Mutations in a minibinder against a DUF4332 domain-containing protein

Target, a DUF4332 domain-containing protein: MTYKIIDIEGIGNVNAKKLVEAGINTVDDLLQKAKNPAGRKTLEETTGISGKSILKWTNHADLMRINGVGPQFSELLEAAGVDTVKELKHRVAENLQQKLEEINNKRNLVNHVPSVSEVQKMIDQAKELPAIMEY

Starting binder: SRIKFTLDEIERRLRETFRALGLDDPEFARRIAERIFRVLENGSDGEIAAAQLELYGDAVDRILAQREKDGRPPLTFEELDRVKAEFRRLMLN

Predicted starting complex, target first:
């Protein structure tokens, strides 16, 4: 499944245009180009977008490799303190799910908070996915 | 110029944080502190943010490995947040 770059939370029209002009049209393009420090530095230099923003959005793209993780849920994970696939691997599904419910009750970031079983499947995928991000 | 802590202070805080969670490894704490100090000295904001995520992850991996070896439960959500907050305090404004 391929999301357009503007589907990532926090990427507005101005920054989406800059990324497209740099050859980044999809979430997968962003992950490929910005997965390592050299790529993120090059992209920062060519687009003028801050390295912190590029890193944040690339982490969302990486999380979205997990089935069931879309743009809104990747934002909810970030709000719960899970910024990376590696961090997701270390969570206990019941505890994470409880935290996701607590945050979403306050912030309404997603329409449906995944069940404990669904969160466990996401954690299992995180453990199986090859590591792509380098920091 | 913008470094808030000396290398020794970073190391001390990491040793305390790690020890509270079951990891007594002064050499590891020193290595992490040195990596933090170097990136703060030379890194852009984006590089510092990236290093924070990497070094936090390395610390959690090492703590969890030690706890598993010692037969202790994995870290709680609050304990993970505490480690991450300390890395943010040391590395981010």
């Amino acid at each position: 499944m391929t999301y357009k770059i503007i589907d990532i939370e926090g990427i507005g029209n101005v920054n989406a245009k800059k990324l497209v002009e740099a050859g980044i049209n999809t979430v997968d393009d962003l992950l490929q180009k910005a997965k390592n420090p050299a790529g993120r530095k090059t992209l920062e230099e060519t687009t003028g977008i801050s390295g912190k923003s590029i890193l944040k959005w690339t982490n969302h793209a990486d999380l979205m490799r997990i089935n069931g993780v879309g743009p809104q849920f990747s934002e909810l994970l970030e709000a719960a303190g899970v910024d990376t696939v590696k961090e997701l691997k270390h969570r206990v599904a019941e505890n994470l799910q409880q935290k996701l419910e607590e945050i979403n009750n306050k912030r309404n970031l997603v329409n449906h908070v995944p069940s404990v079983s669904e969160v466990q499947k996401m954690i299992d995928q995180a453990k199986e996915l090859p590591a792509i991000m380098e920091y | 110029s913008r470094i808030k802590f000396t290398l020794d202070e970073i190391e001390r805080r990491l040793r305390e944080t790690f020890r509270a969670l079951g990891l007594d490894d002064p050499e590891f704490a020193r290595r992490i502190a040195e990596r933090i100090f170097r990136v703060l000295e030379n890194g852009s904001d984006g590089e510092i943010a990236a290093a924070q995520l990497e070094l936090y992850g390395d610390a959690v991996d090492r703590i969890l490995a030690q706890r598993e070896k010692d037969g202790r439960p994995p870290l709680t959500f609050e304990e993970l947040d505490r480690v991450k907050a300390e890395f943010r305090r040391l590395m981010l404004n």

All structures and binding effects described here were predicted by computation, not measured.

1. K84Y, in the binder's fourth helix, was predicted to be severely damaging. The lysine had formed salt bridges with target D83 and E87 and a hydrogen bond to the backbone of target G81. With tyrosine, no reliable complex could be modelled, plausibly because a neutral ring cannot replace a positive charge between two carboxylates. The starting design remained the current lead.

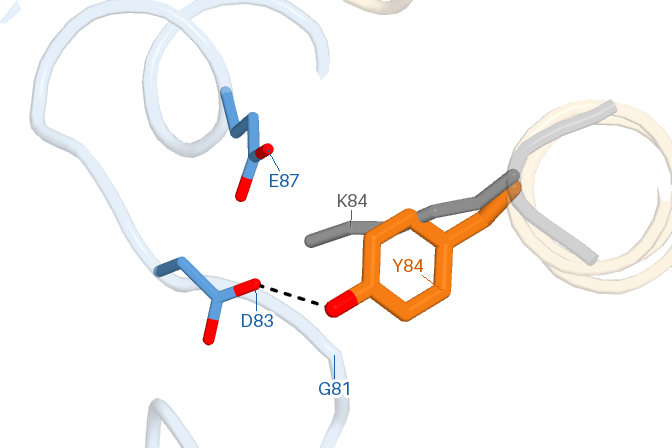
K84Y beside target G81, D83 and E87, with the old side chain gray, the new one orange and target residues blue. The close-ups each come from a single predicted structure, whose polar contacts are dashed; the description keeps to bonds found in a majority of the models.

2. A49I, L53N and E54M, in the third helix, were together predicted to be damaging. I49 packed more fully against target K52 and L55, and M54 still met target Y135. N53 gained a hydrogen bond to target N59 but gave up leucine's contacts with target L55 and D83, and binder A50 also lost L55. The lost packing may have outweighed the gains.

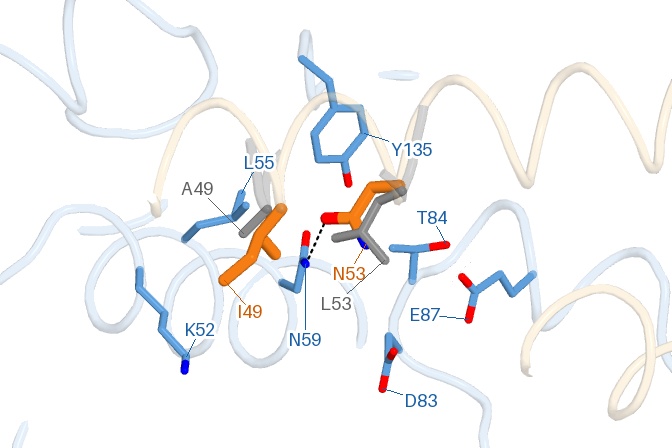
L53N and A49I with target K52, L55, N59, T84 and Y135.

3. The prediction for L53V, F77K and K84N was severely damaging. These mutations shortened a packing leucine, put a charge where phenylalanine had rested on target A80, L96 and K99, and removed the lysine that paired with the target's acids. The binder could not be placed with confidence, and no single mutation could be blamed.

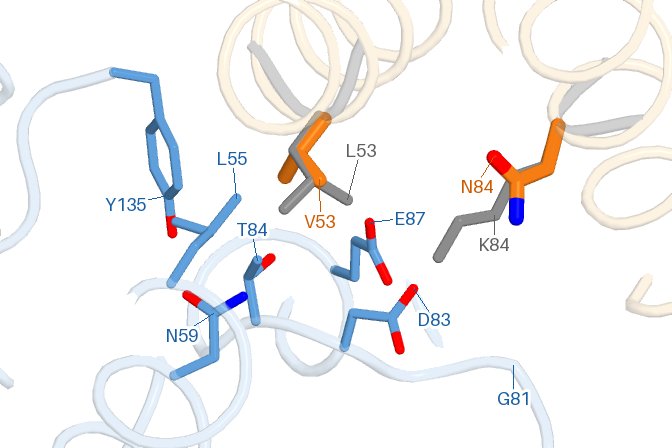
L53V and K84N, laid onto the earlier design's pose, near target L55, D83, E87 and Y135.

4. Combining D61Q, F77M and L80A was predicted to be damaging. Q61 lost aspartate's salt bridge to target K86 and its hydrogen bond to target H90, while A80 scarcely reached target R91, where leucine had packed. M77 lay against target N95, L96 and K99, which apparently did not offset these losses.

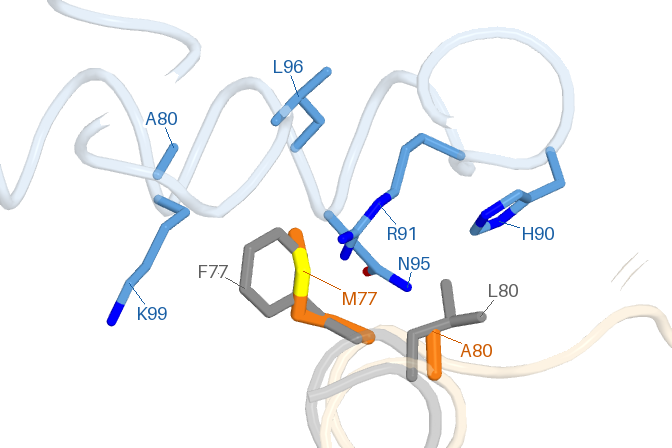
F77M and L80A with target R91, N95, L96 and K99.

5. F77N, in the fourth helix, was predicted to be advantageous, and the variant became the current lead. Asparagine left the ring's site on target A80, L96 and K99, settled against R91 and N95, and hydrogen-bonded to the backbone of target V92. Binder D81 gained a salt bridge to target R91, although binder A50 lost target L55. A small amide seemed to suit this loop's accessible backbone.

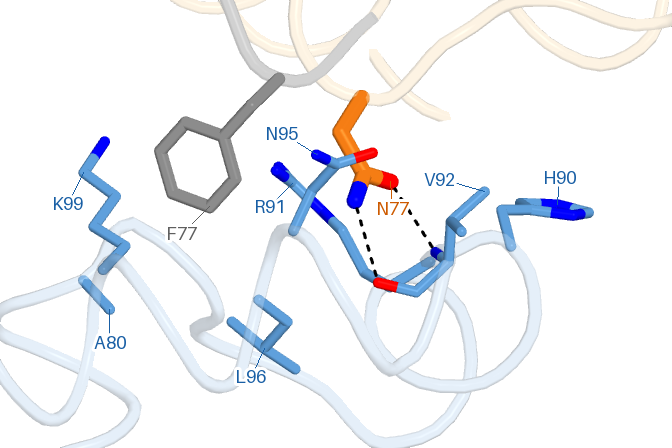
F77N among target A80, R91, V92, N95, L96 and K99.

6. S1Q was predicted to be tolerated, with essentially no change, and was not kept. Neither residue at the binder's N-terminus made lasting contact with the target.

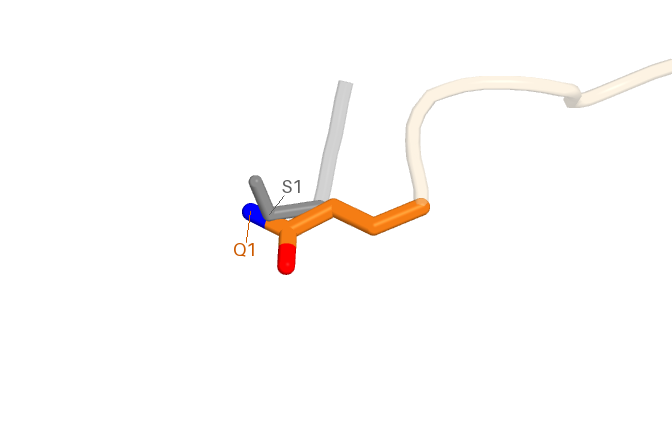
S1Q, with no target residue near enough to draw.

7. A50L, in the third helix, was predicted to be severely damaging. Alanine had sat against target Y135, whereas the leucine variant yielded no dependable binding mode. The space beside that ring probably admitted little more than a methyl group.

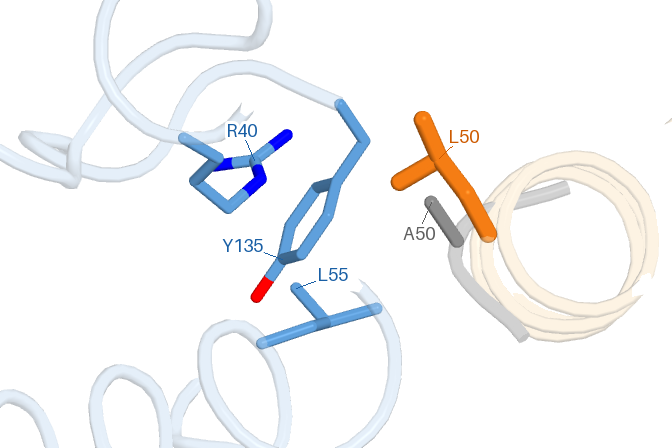
A50L with target R40, L55 and Y135.

8. The prediction for Y56H, in the third helix, was advantageous, and the mutation joined F77N in the current lead. Tyrosine had only leaned on target E87; histidine kept that contact and added a hydrogen bond. The smaller ring probably placed a donor better for the carboxylate, outweighing the loss of a salt bridge between binder R88 and target D83.

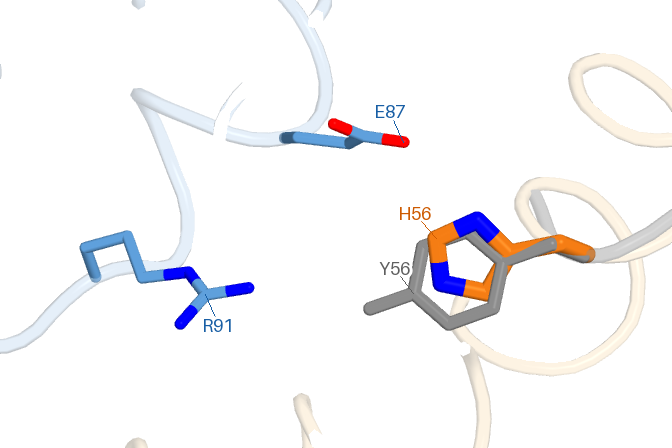
Y56H beside target E87 and R91.

9. E34R, a charge reversal in the second helix, was predicted to be neutral and was not carried forward. Neither side chain steadily engaged the target. Binder V60 lost its contact with target H90 at no evident cost.

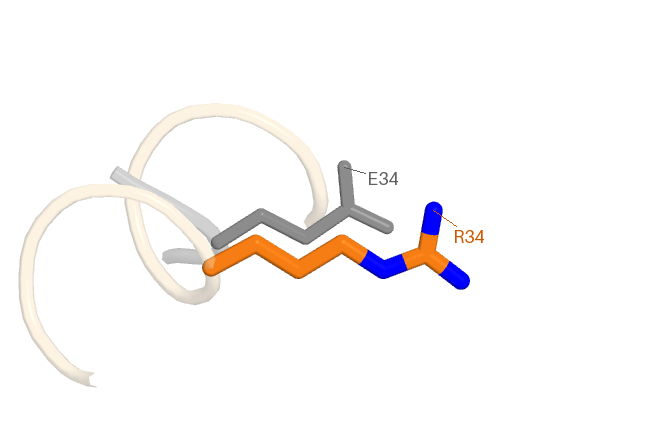
E34R, with no target residue within drawing distance.

10. Together, L53Y, N77L and K84N were predicted to be severely damaging. Y53 retained leucine's partners and added target D83. However, L77 lost the hydrogen bond to target V92 and met only K99, N84 had no lasting target contact, and binder D81 lost its bridges to target R91 and K99. New polar contacts from binder D58 and D61 apparently could not replace those of the fourth helix.

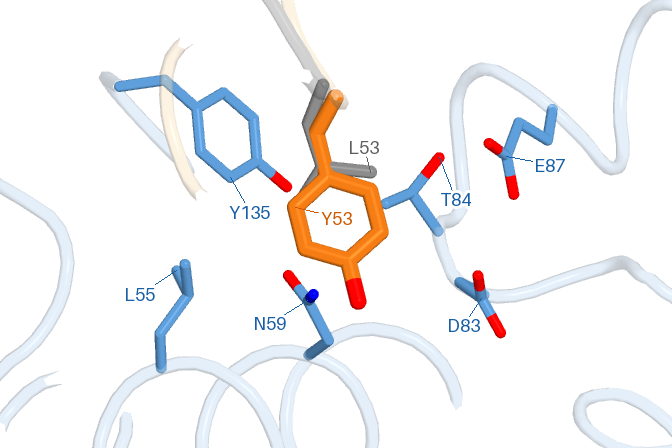
L53Y with target L55, D83, T84 and Y135.

11. Severe damage was predicted for V60L, D61Q and N77W. L60 stayed on target H90, but Q61 lost the salt bridge to target K86, which binder D58 took up. W77 spread over target A80, R91, N95, L96 and K99 without the hydrogen bond to V92, and binder D81 lost target K99. Broad packing seemed a poor substitute for specific polar pairing, although the mutations were not separated.

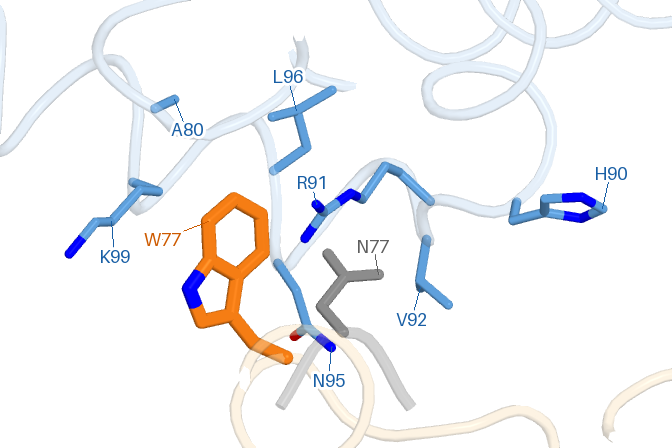
W77 of the N77W mutation among target A80, R91, V92, N95, L96 and K99.

12. K84R was predicted to be damaging. Arginine kept the hydrogen bond to target G81 and the salt bridge to D83, and added packing against G81, but lost target E87. Charge alone therefore seemed insufficient: lysine's compact ammonium group may have fitted between both acids better than a flat guanidinium.

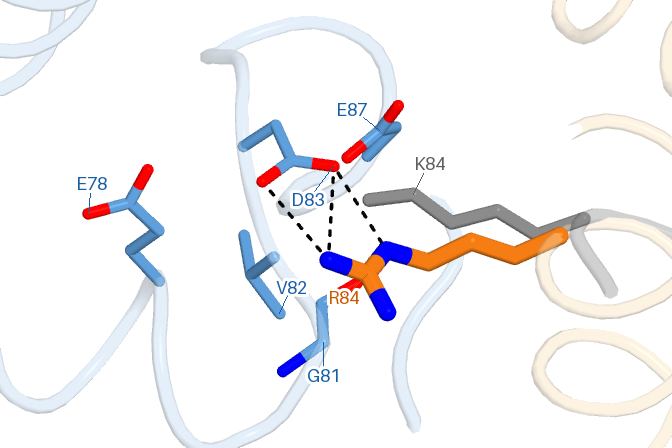
K84R with target G81, D83 and E87.

13. L53M, G57I and D61R, all in the third helix, were jointly predicted to be advantageous and entered the current lead. Where glycine had only grazed target K86, I57 packed against K86 and E87, presumably along their aliphatic stems. M53 exchanged target L55 for D83 while keeping T84 and Y135. R61 gave up the bridge to target K86 and found no steady partner. Filling the space at 57 was a plausible source of the gain, but no variant isolated it.

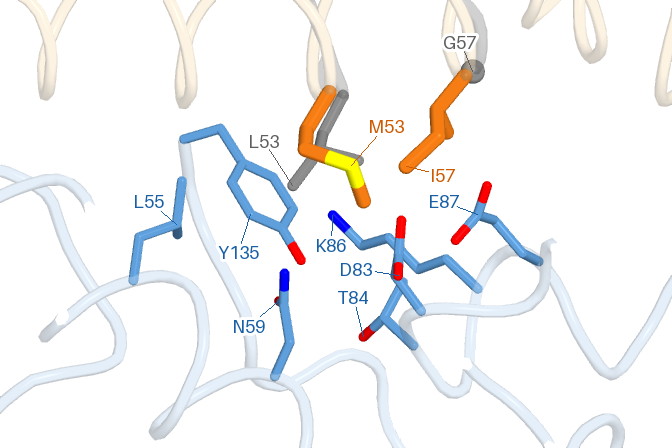
L53M and G57I with target L55, D83, T84, K86, E87 and Y135.

14. M53F, V60S and D81A were predicted to be severely damaging as a set. F53 regained target L55 but lost T84, and S60 dropped valine's faint contact with target H90. A81 could not form aspartate's salt bridges to target R91 and K99, perhaps the costliest of these changes.

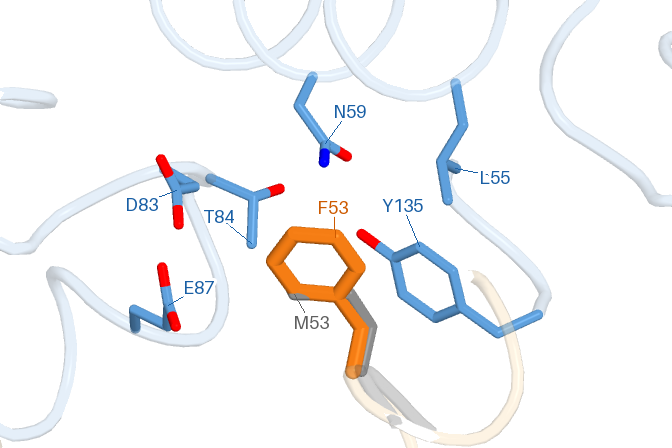
M53F with target L55, D83, T84 and Y135.

15. For M53R, I57E and K84H, the predicted effect was severely damaging. No trustworthy arrangement of the two chains emerged. Two nonpolar packing residues had become charged, with E57 possibly repelled by target E87, and a mostly neutral histidine was unlikely to sustain lysine's salt bridges.

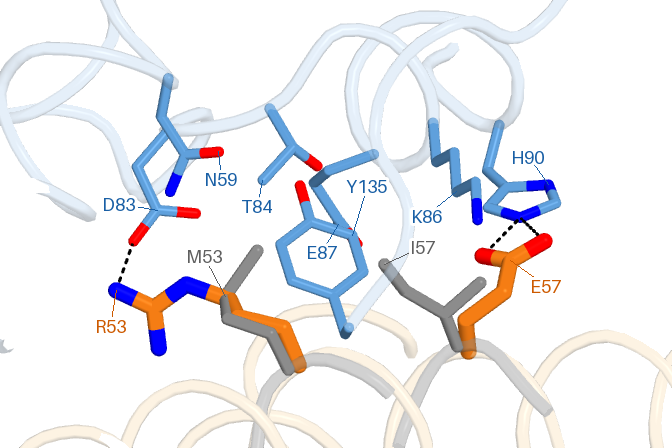
M53R and I57E with target D83, T84, K86, E87 and Y135.

16. M53Q was predicted to be damaging. Glutamine kept target Y135 and hydrogen-bonded to N59, but lost methionine's packing against target D83 and T84. Because the side chains are similar in length, this suggested a preference for nonpolar character, consistent with the asparagine variant in trial 2.

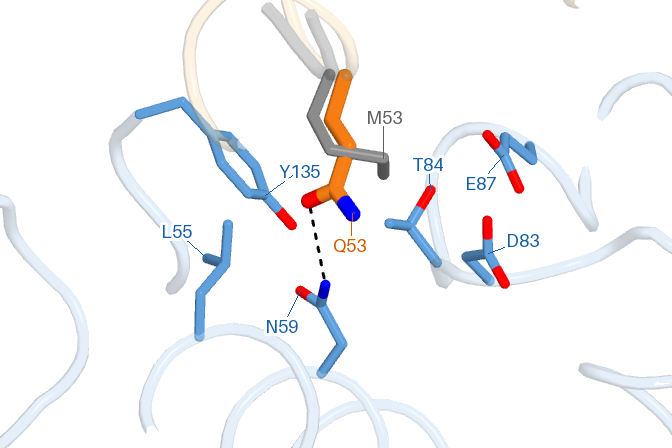
M53Q with target N59, D83, T84 and Y135.

17. G46N, E54Y and N77H were together predicted to be severely damaging. Glycine had brushed target G51 and K52, glutamate had rested on target Y135, and asparagine had bonded to the backbone of target V92. Every replacement was larger, so crowding was possible, but the modelled complex was too uncertain to show a cause.

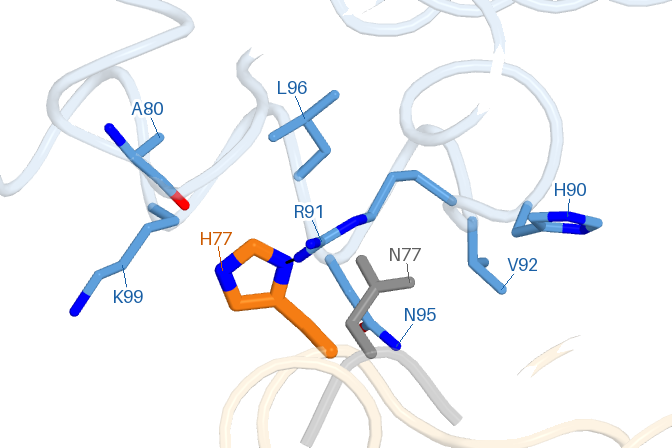
N77H with target R91, V92, N95 and K99.

The best design came from trial 13 and carried L53M, Y56H, G57I, D61R and F77N. It was predicted to be far better than the start, with a confidently modelled interface.

Final binder: SRIKFTLDEIERRLRETFRALGLDDPEFARRIAERIFRVLENGSDGEIAAAQMELHIDAVRRILAQREKDGRPPLTNEELDRVKAEFRRLMLN

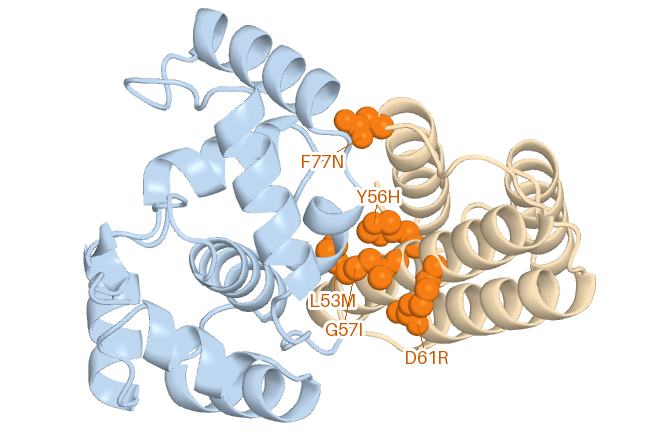
The final complex, with the target pale blue, the binder pale orange and side chains that differ from the start as orange spheres.

The predictions favored a binder that met this target with close packing from its third helix and polar pairing from its fourth. In the third helix, they favored a small A50 against target Y135, a flexible nonpolar M53 against target D83, T84 and Y135, and a hydrogen-bonding H56 at target E87. An aliphatic I57 covered target K86 and E87, although its benefit was seen only together with M53 and R61. Binder E54 added packing on target Y135, as did binder L64 on target H90.

In the fourth helix, the predictions favored lysine at 84 to span target D83 and E87, and a small amide at 77 to reach the backbone of target V92. The best design also kept an acid at 81 for target R91 and K99, and leucine at 80 against target H90 and R91. Single mutations argued against added bulk at 50, a polar amide at 53, and either tyrosine or arginine at 84. Large rings or a charge at 53, other replacements for N77, and removal of the acid at 81 also looked unfavorable, but were tested only alongside other mutations.